Antibody Fv optimization against a bacterial 3D domain-containing protein

The target is a 3D domain-containing protein from Bacteria, and its sequence may be one domain of the whole: MSVVTVTAYHPGVDGGHHLKGVTASGKKVKEGIVAVSRDVERNLNLDFGERVLLHGLGVFEFQDRMNARCHRKVDIFMKCKQKARRFGVKRHVVLVKLV
The starting binder is an antibody Fv, with each chain numbered sequentially from its first residue: VH: EVQLQQPGPVLVKPGPSVKISCKASGFTFTKKSIHWVKQSHGKSLEWIGLVDPLISAAYYNQQFKGKATLTVDTSSSTAYMDLNSLTSEDSAVYYCTRYEVENSYFDVWGTGTTVTVSS VL: QIVLTQSPALMAASPGEKVTITCSVSSSISSNDLHWYQQKSETSPKPWIYGTSNLASGVPVRFSGSGSGTSYSLTISSMEAEDAATYYCQQSYDEPLTFGGGTKLEIK
Nothing here was measured in a lab: the structures are modelled, and each effect is called from a structure prediction model's own score for the interface.

The first step makes the light-chain substitution Ser92Trp in the starting design, which serves as the parent sequence until a variant scores above it. The variant is expected to be a much weaker binder, so the parent sequence stays. Ser92 sits in CDR-L3, where its backbone hydrogen-bonds to the target's His92. With Trp92 the model finds no placement it trusts, so no new contacts can be read. A likely reason is size: a large aromatic side chain may not fit where a small serine sat.

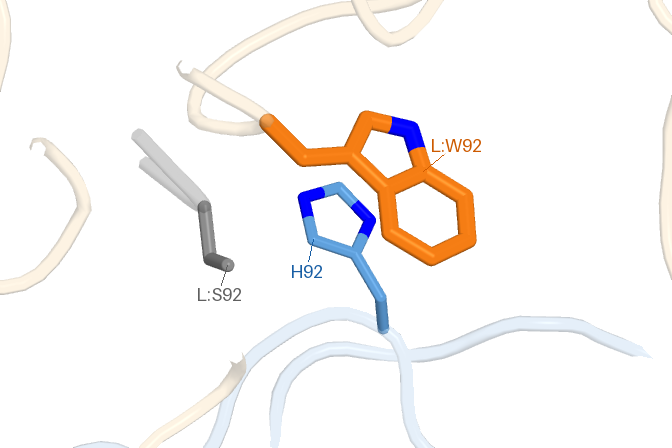
Light-chain Ser92Trp in close-up, with the old side chain in gray, the new one in orange and the target's His92 in blue. Each close-up shows one of several predicted models, with close polar atoms joined by dashes; the text follows the consensus of the predictions, so the two can differ.

The next step is heavy-chain Tyr99Lys, in CDR-H3. Computed binding goes down by a large margin, and the parent sequence is kept. Tyr99 uses its side chain to hydrogen-bond to the backbone of the target's Arg91, and it also packs against the target's His92. The lysine variant has no reliable modelled pose. Lysine has no aromatic ring, and it brings a positive charge close to Arg91, which is positive too; both probably count against it.

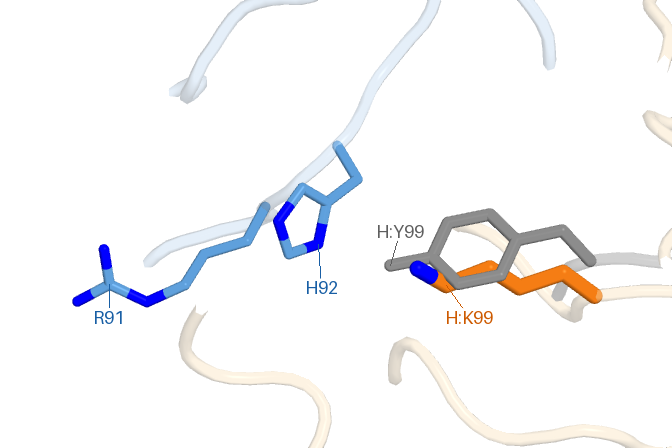
Heavy-chain Tyr99Lys in close-up, with the target's Arg91 and His92.

Heavy-chain Tyr59Val follows, in CDR-H2. It scores far below the parent sequence, which remains in place. Tyr59 packs on the target's Val3 and hydrogen-bonds to its Arg72. Valine is hydrophobic but small, and its side chain cannot hydrogen-bond, so it can replace neither the ring nor the polar contact. That presumably explains why the model loses confidence in where the binder sits.

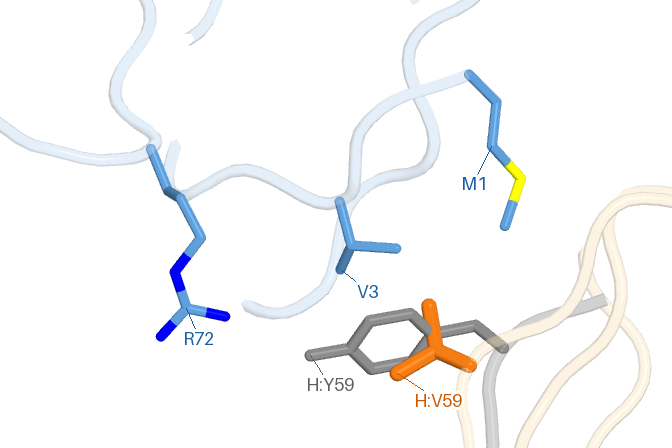
Heavy-chain Tyr59Val in close-up, with the target's Met1, Val3 and Arg72.

Heavy-chain Thr30Leu changes a CDR-H1 residue at the edge of the interface. The variant is expected to be a weaker binder, by a clear but not extreme margin, and the parent sequence stands. Thr30 makes only marginal contact with the target's His55, so there is little contact to lose, yet the pose becomes unreliable. The contacts do not explain this. One possibility is that a greasy side chain suits this spot less well than a polar one.

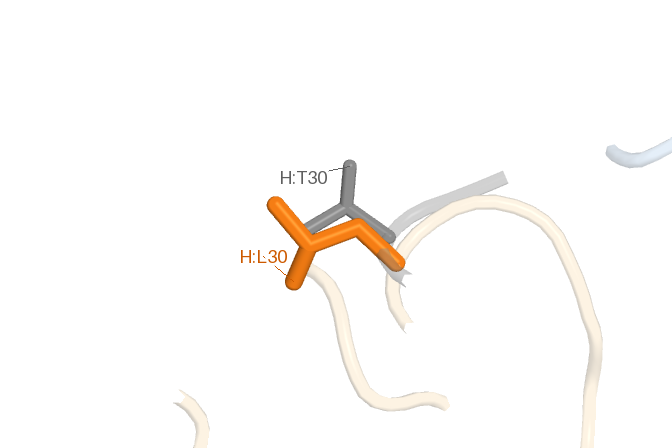
Heavy-chain Thr30Leu in close-up, with no target residue near enough to be drawn.

The following step combines three heavy-chain substitutions, Lys31Glu + Tyr99Ala + Val101Tyr. Together they score far below the parent sequence, which is retained. In the parent, Lys31 in CDR-H1 pairs backbone to backbone with the target's Gly56, Tyr99 holds Arg91 and His92 as described, and Val101 in CDR-H3 packs on the target's Gly56, Leu57 and Val93. The variant has no dependable pose. Alanine cannot supply tyrosine's ring or its side-chain hydrogen bond, which may well contribute, but the three effects cannot be separated here.

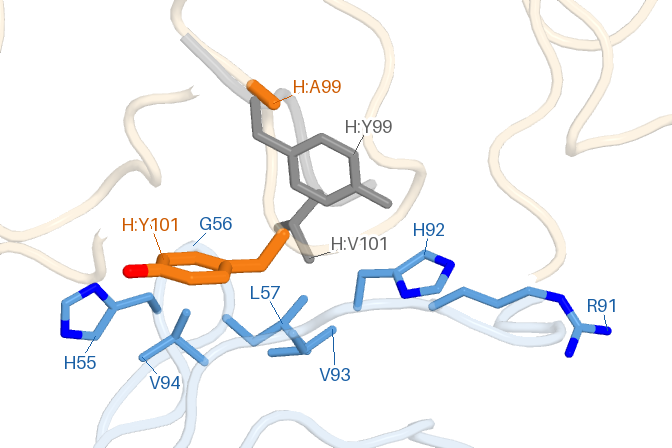
Heavy-chain Val101Tyr and Tyr99Ala in close-up, laid onto the earlier design's pose, with the target's His55, Gly56, Leu57, Arg91, His92, Val93 and Val94.

Heavy-chain Tyr99Ser returns to the same CDR-H3 position with a single change. Computed binding drops steeply again, and the parent sequence is unchanged. Serine keeps a hydroxyl group but is far smaller than tyrosine and has no ring to lay against the target's His92. The model cannot place this variant with confidence either. The loss of size and aromaticity is the probable cause.

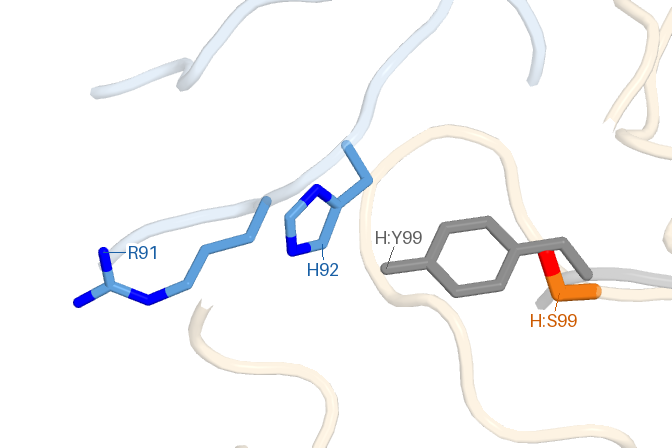
Heavy-chain Tyr99Ser in close-up, laid onto the earlier design's pose, with the target's Arg91 and His92.

Another triple follows: heavy-chain Lys32Asn + heavy-chain Val101Ile + light-chain Glu95Thr. It is expected to be a much weaker binder, and the parent sequence carries on. Lys32, in CDR-H1, only grazes the target's His55, and Val101 packs on Gly56, Leu57 and Val93. Glu95, in CDR-L3, forms a salt bridge with the target's Arg72 and both hydrogen-bonds to and packs on His92. No trustworthy pose emerges. Threonine has no charge to offer Arg72, a plausible part of the loss, though nothing isolates it from the other two changes.

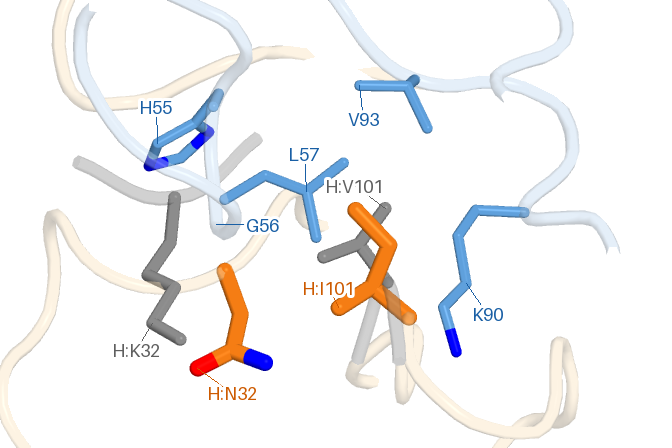
Heavy-chain Val101Ile and Lys32Asn in close-up, with the target's His55, Gly56, Leu57, Lys90 and Val93.

Heavy-chain Asp52Phe alters the middle of the CDR-H2 contact. It scores far below the parent sequence, which is kept. Asp52 hydrogen-bonds to the target's His55 and packs on Met1 and Val94. Phenylalanine could in principle suit the hydrophobic neighbours, but its side chain cannot hydrogen-bond to His55 and it is much bulkier. Either could underlie the loss of a confident pose.

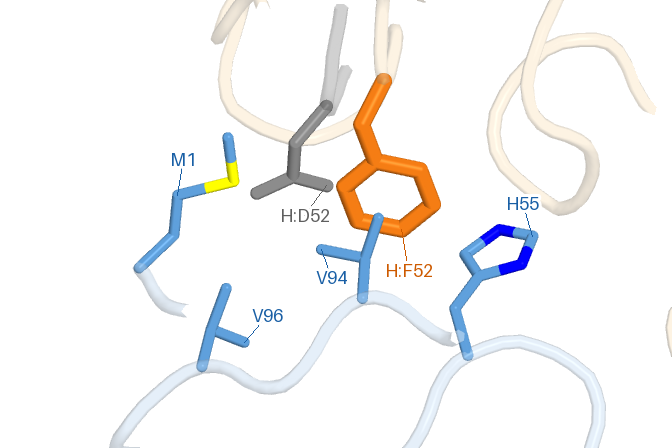
Heavy-chain Asp52Phe in close-up, with the target's Met1, His55, Val94 and Val96.

Heavy-chain Ser104Asn is a substitution near the end of CDR-H3. The variant is expected to be a stronger binder, and it becomes the parent sequence, so Asn104 is carried forward. Ser104 has only slight contact with the target's Arg91. The Asn104 side chain hydrogen-bonds to the backbone of both Val89 and Arg91, and it packs on Lys90 and Arg91. Elsewhere, heavy-chain Leu50 now packs on the target's Val3. Asparagine's longer, polar amide side chain probably reaches backbone groups that serine does not.

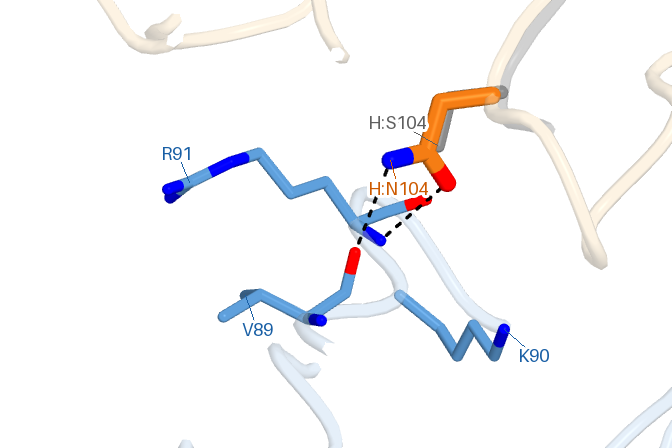
Heavy-chain Ser104Asn in close-up, with the target's Val89, Lys90 and Arg91.

Heavy-chain Asp52Ser comes back to the CDR-H2 position, now alongside Asn104. Computed binding goes up by a large margin, and this variant is the new parent sequence, carrying both Ser52 and Asn104. Ser52 keeps the hydrogen bond to the target's His55 but gives up Asp52's packing on Met1 and Val94. Around it, the backbone of Thr30 gains a hydrogen bond to His55, Pro53 packs on His55, and Leu50 packs on Val94. A small, uncharged residue that can still hydrogen-bond may let the neighbouring residues sit closer to the target.

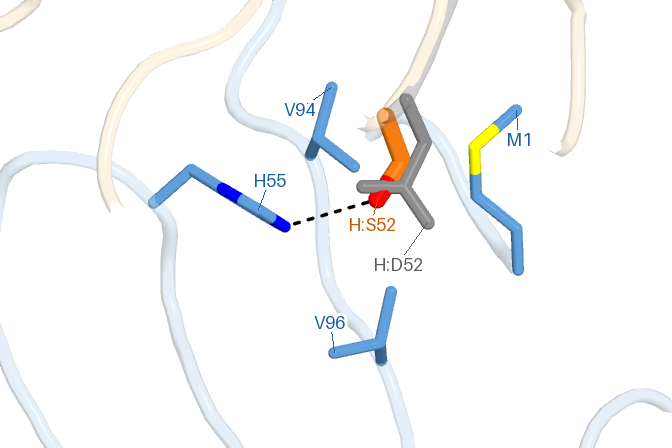
Heavy-chain Asp52Ser in close-up, with the target's Met1, His55, Val94 and Val96.

Heavy-chain Lys32Tyr tests CDR-H1. Computed binding holds level, so the parent sequence is not replaced. Lysine and tyrosine alike make only marginal contact with the target's His55. With so little touching the target, swapping a charged side chain for an aromatic one seems to matter little.

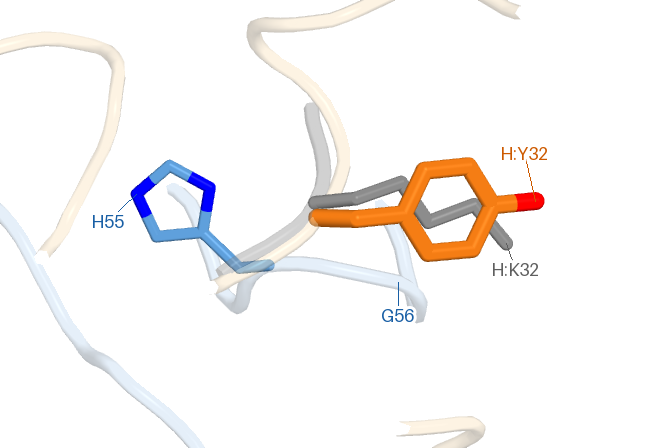
Heavy-chain Lys32Tyr in close-up, with the target's His55 and Gly56.

Heavy-chain Ser33Thr is the neighbouring CDR-H1 change. It scores about the same as the parent sequence, which stays. Ser33 scarcely meets the target's His55 and Val94, whereas Thr33 packs on both, as its extra methyl group might allow. At the same time, light-chain Glu95 loses its hydrogen bond to the target's His92. The gain and the loss may roughly cancel.

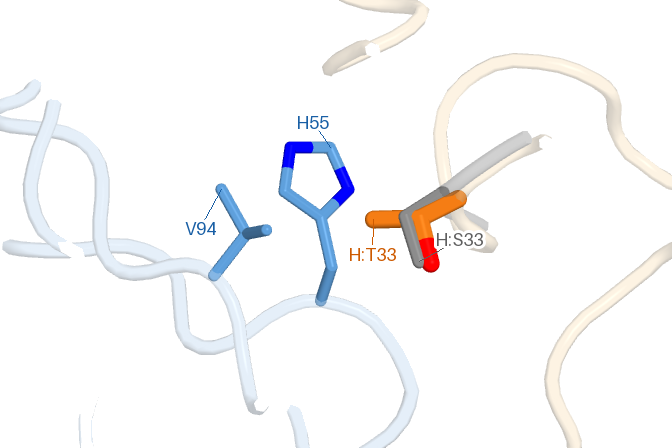
Heavy-chain Ser33Thr in close-up, with the target's His55 and Val94.

Heavy-chain Thr30Ser revisits the edge of CDR-H1. There is no real shift in computed binding, and the parent sequence remains. The backbone hydrogen bond from Thr30 to the target's His55 disappears, leaving Ser30 with faint contact to Leu53 and His55, and light-chain Glu95 again loses its hydrogen bond to His92. The contacts alone would suggest a loss, so they do not explain the level result. Serine is at least close to threonine in size and polarity.

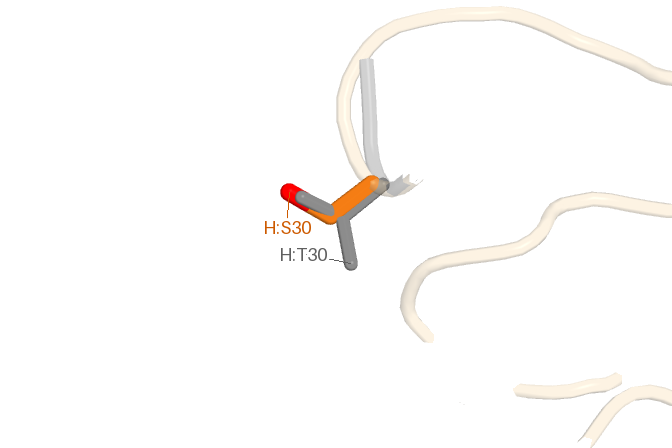
Heavy-chain Thr30Ser in close-up, with no target residue near enough to be drawn.

Heavy-chain Tyr99His offers a different aromatic ring in CDR-H3. The variant is expected to be a much weaker binder, and the parent sequence is kept. Here the model does give a readable pose. His99 still packs on the target's His92, but it loses both the hydrogen bond to the backbone of Arg91 and the packing on Arg91. Nearby, Val101 no longer packs on Val93, and Asn104 loses its bond to the Val89 backbone and its packing on Lys90. A smaller ring without tyrosine's hydroxyl group apparently cannot do the same job.

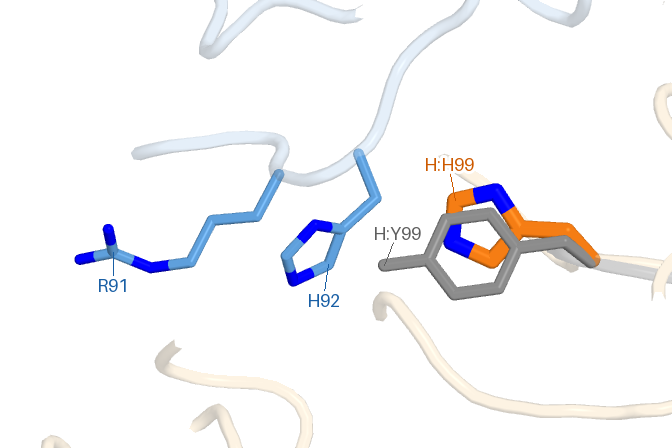
Heavy-chain Tyr99His in close-up, with the target's Arg91 and His92.

Three heavy-chain substitutions come together next, Ser33Thr + Ile55Val + Val101Leu. The combination scores above the parent sequence and replaces it, so all three are carried forward with Ser52 and Asn104. Leu101 keeps the packing on the target's Gly56, Leu57 and Val93 and adds Lys90, as its larger side chain might permit. Val55, in CDR-H2, keeps Val96 but drops Met1, and Thr33 still makes only light contact. Ser52 now packs on Val94, and Leu54 packs on Leu53 and His55. In exchange, Lys31 loses its backbone pairing with Gly56, and Leu50 loses Val3 and Val94. Ser33Thr alone left computed binding level, so it is unlikely to account for the gain by itself; the shares of the other two are unknown.

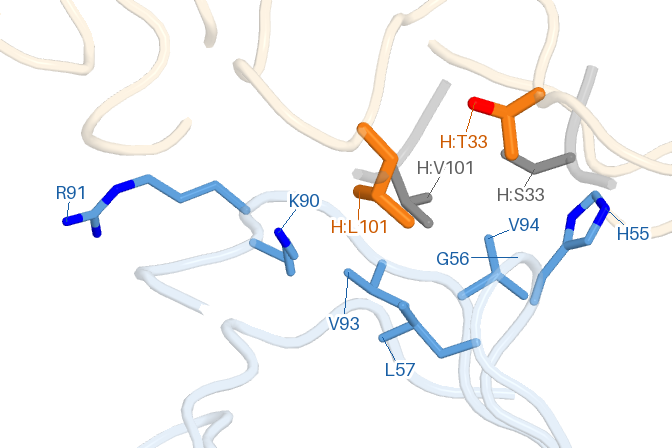
Heavy-chain Val101Leu and Ser33Thr in close-up, with the target's His55, Gly56, Leu57, Lys90, Arg91, Val93 and Val94.

Heavy-chain Ser56Arg alters a CDR-H2 residue. Computed binding is essentially unchanged, and the parent sequence stays. Neither serine nor arginine has a lasting contact with the target, so even a large, charged side chain goes almost unnoticed, probably because it points at nothing on the target.

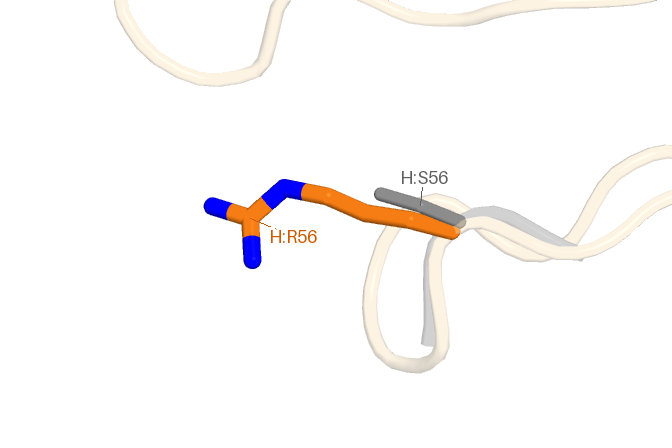
Heavy-chain Ser56Arg in close-up, with no target residue near enough to be drawn.

Light-chain Asn32Gly, in CDR-L1, is a similar case. It scores level with the parent sequence, which is retained. Neither residue keeps a steady contact with the target, so removing the side chain takes nothing visible from the interface.

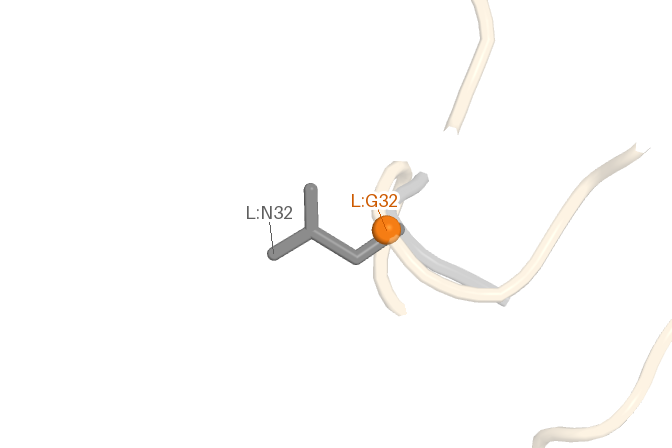
Light-chain Asn32Gly in close-up, with no target residue near enough to be drawn.

Heavy-chain Ser52Val + Ala57Leu + Tyr59Phe changes three CDR-H2 residues at once. Computed binding falls by a large margin, and the parent sequence is kept. Val52 packs on the target's His55 and Val94 but loses serine's hydrogen bond to His55. Leu57 packs on Met1 just as Ala57 does, and Phe59 packs on Met1 and Val3 just as Tyr59 does. Val55 loses Val96, while light-chain Glu95 gains a hydrogen bond to and packing on His92. The lost hydrogen bond is a reasonable suspect, since valine's side chain cannot form one, but the combination does not isolate it.

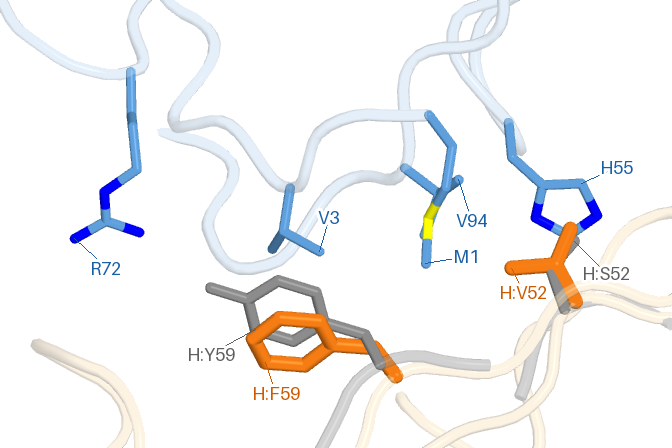
Heavy-chain Tyr59Phe and Ser52Val in close-up, with the target's Met1, Val3, His55, Arg72 and Val94.

The best design overall is therefore the one carrying heavy-chain Ser33Thr, Asp52Ser, Ile55Val, Val101Leu and Ser104Asn, with the light chain unchanged. It is predicted to bind far more strongly than the starting design: VH: EVQLQQPGPVLVKPGPSVKISCKASGFTFTKKTIHWVKQSHGKSLEWIGLVSPLVSAAYYNQQFKGKATLTVDTSSSTAYMDLNSLTSEDSAVYYCTRYELENNYFDVWGTGTTVTVSS VL: QIVLTQSPALMAASPGEKVTITCSVSSSISSNDLHWYQQKSETSPKPWIYGTSNLASGVPVRFSGSGSGTSYSLTISSMEAEDAATYYCQQSYDEPLTFGGGTKLEIK

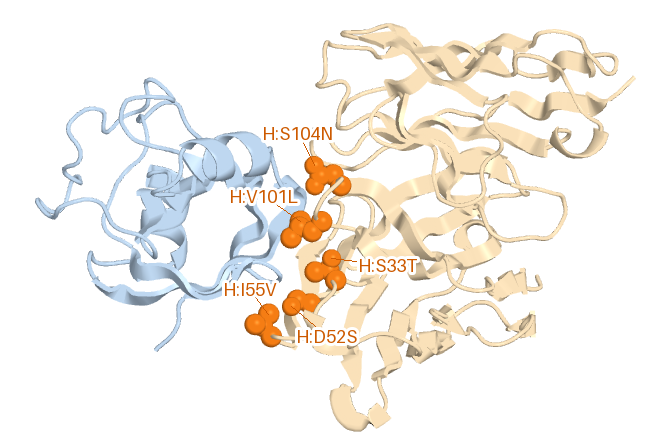
The whole final complex, with the target in pale blue, the binder in pale orange and the side chains that differ from the start as orange spheres.

Taken together, the predictions favor a binder that meets this target mainly through CDR-H2, CDR-H3 and CDR-L3. Heavy-chain position 99 wants tyrosine: lysine, serine and histidine each cost a great deal alone, and alanine appears only in a failed combination. Position 104 favors asparagine, whose side chain can hydrogen-bond to the target's backbone at Val89 and Arg91. Position 52 favors a small, polar, uncharged residue that bonds to His55; phenylalanine is heavily penalized there, and valine is doubtful because it was tried only with other changes. Position 59 favors a large aromatic over valine, though the need for tyrosine's hydroxyl group is unsettled.

Position 101 sits against a hydrophobic patch around Leu57 and Val93. Leucine belongs to a successful combination, while isoleucine and tyrosine occur only in unsuccessful ones, so the preference is tentative. On the light chain, a small residue at position 92 is favored over tryptophan. Acidic residues suit the target's basic side chains: in the final model, light-chain Asp33 pairs with Arg91, light-chain Asp94 and Glu95 with Arg72, and heavy-chain Glu102 with Lys90. None of these was tested alone, so keeping them is a sensible default rather than a demonstrated need.

Heavy-chain positions 32, 33 and 56 and light-chain position 32 each tolerate the single change tried, and they offer little leverage. Heavy-chain position 30 accepts serine but not leucine. The main things to avoid are bulk at light-chain 92 or heavy-chain 52, any replacement of Tyr99, and the loss of the hydrogen bond to His55.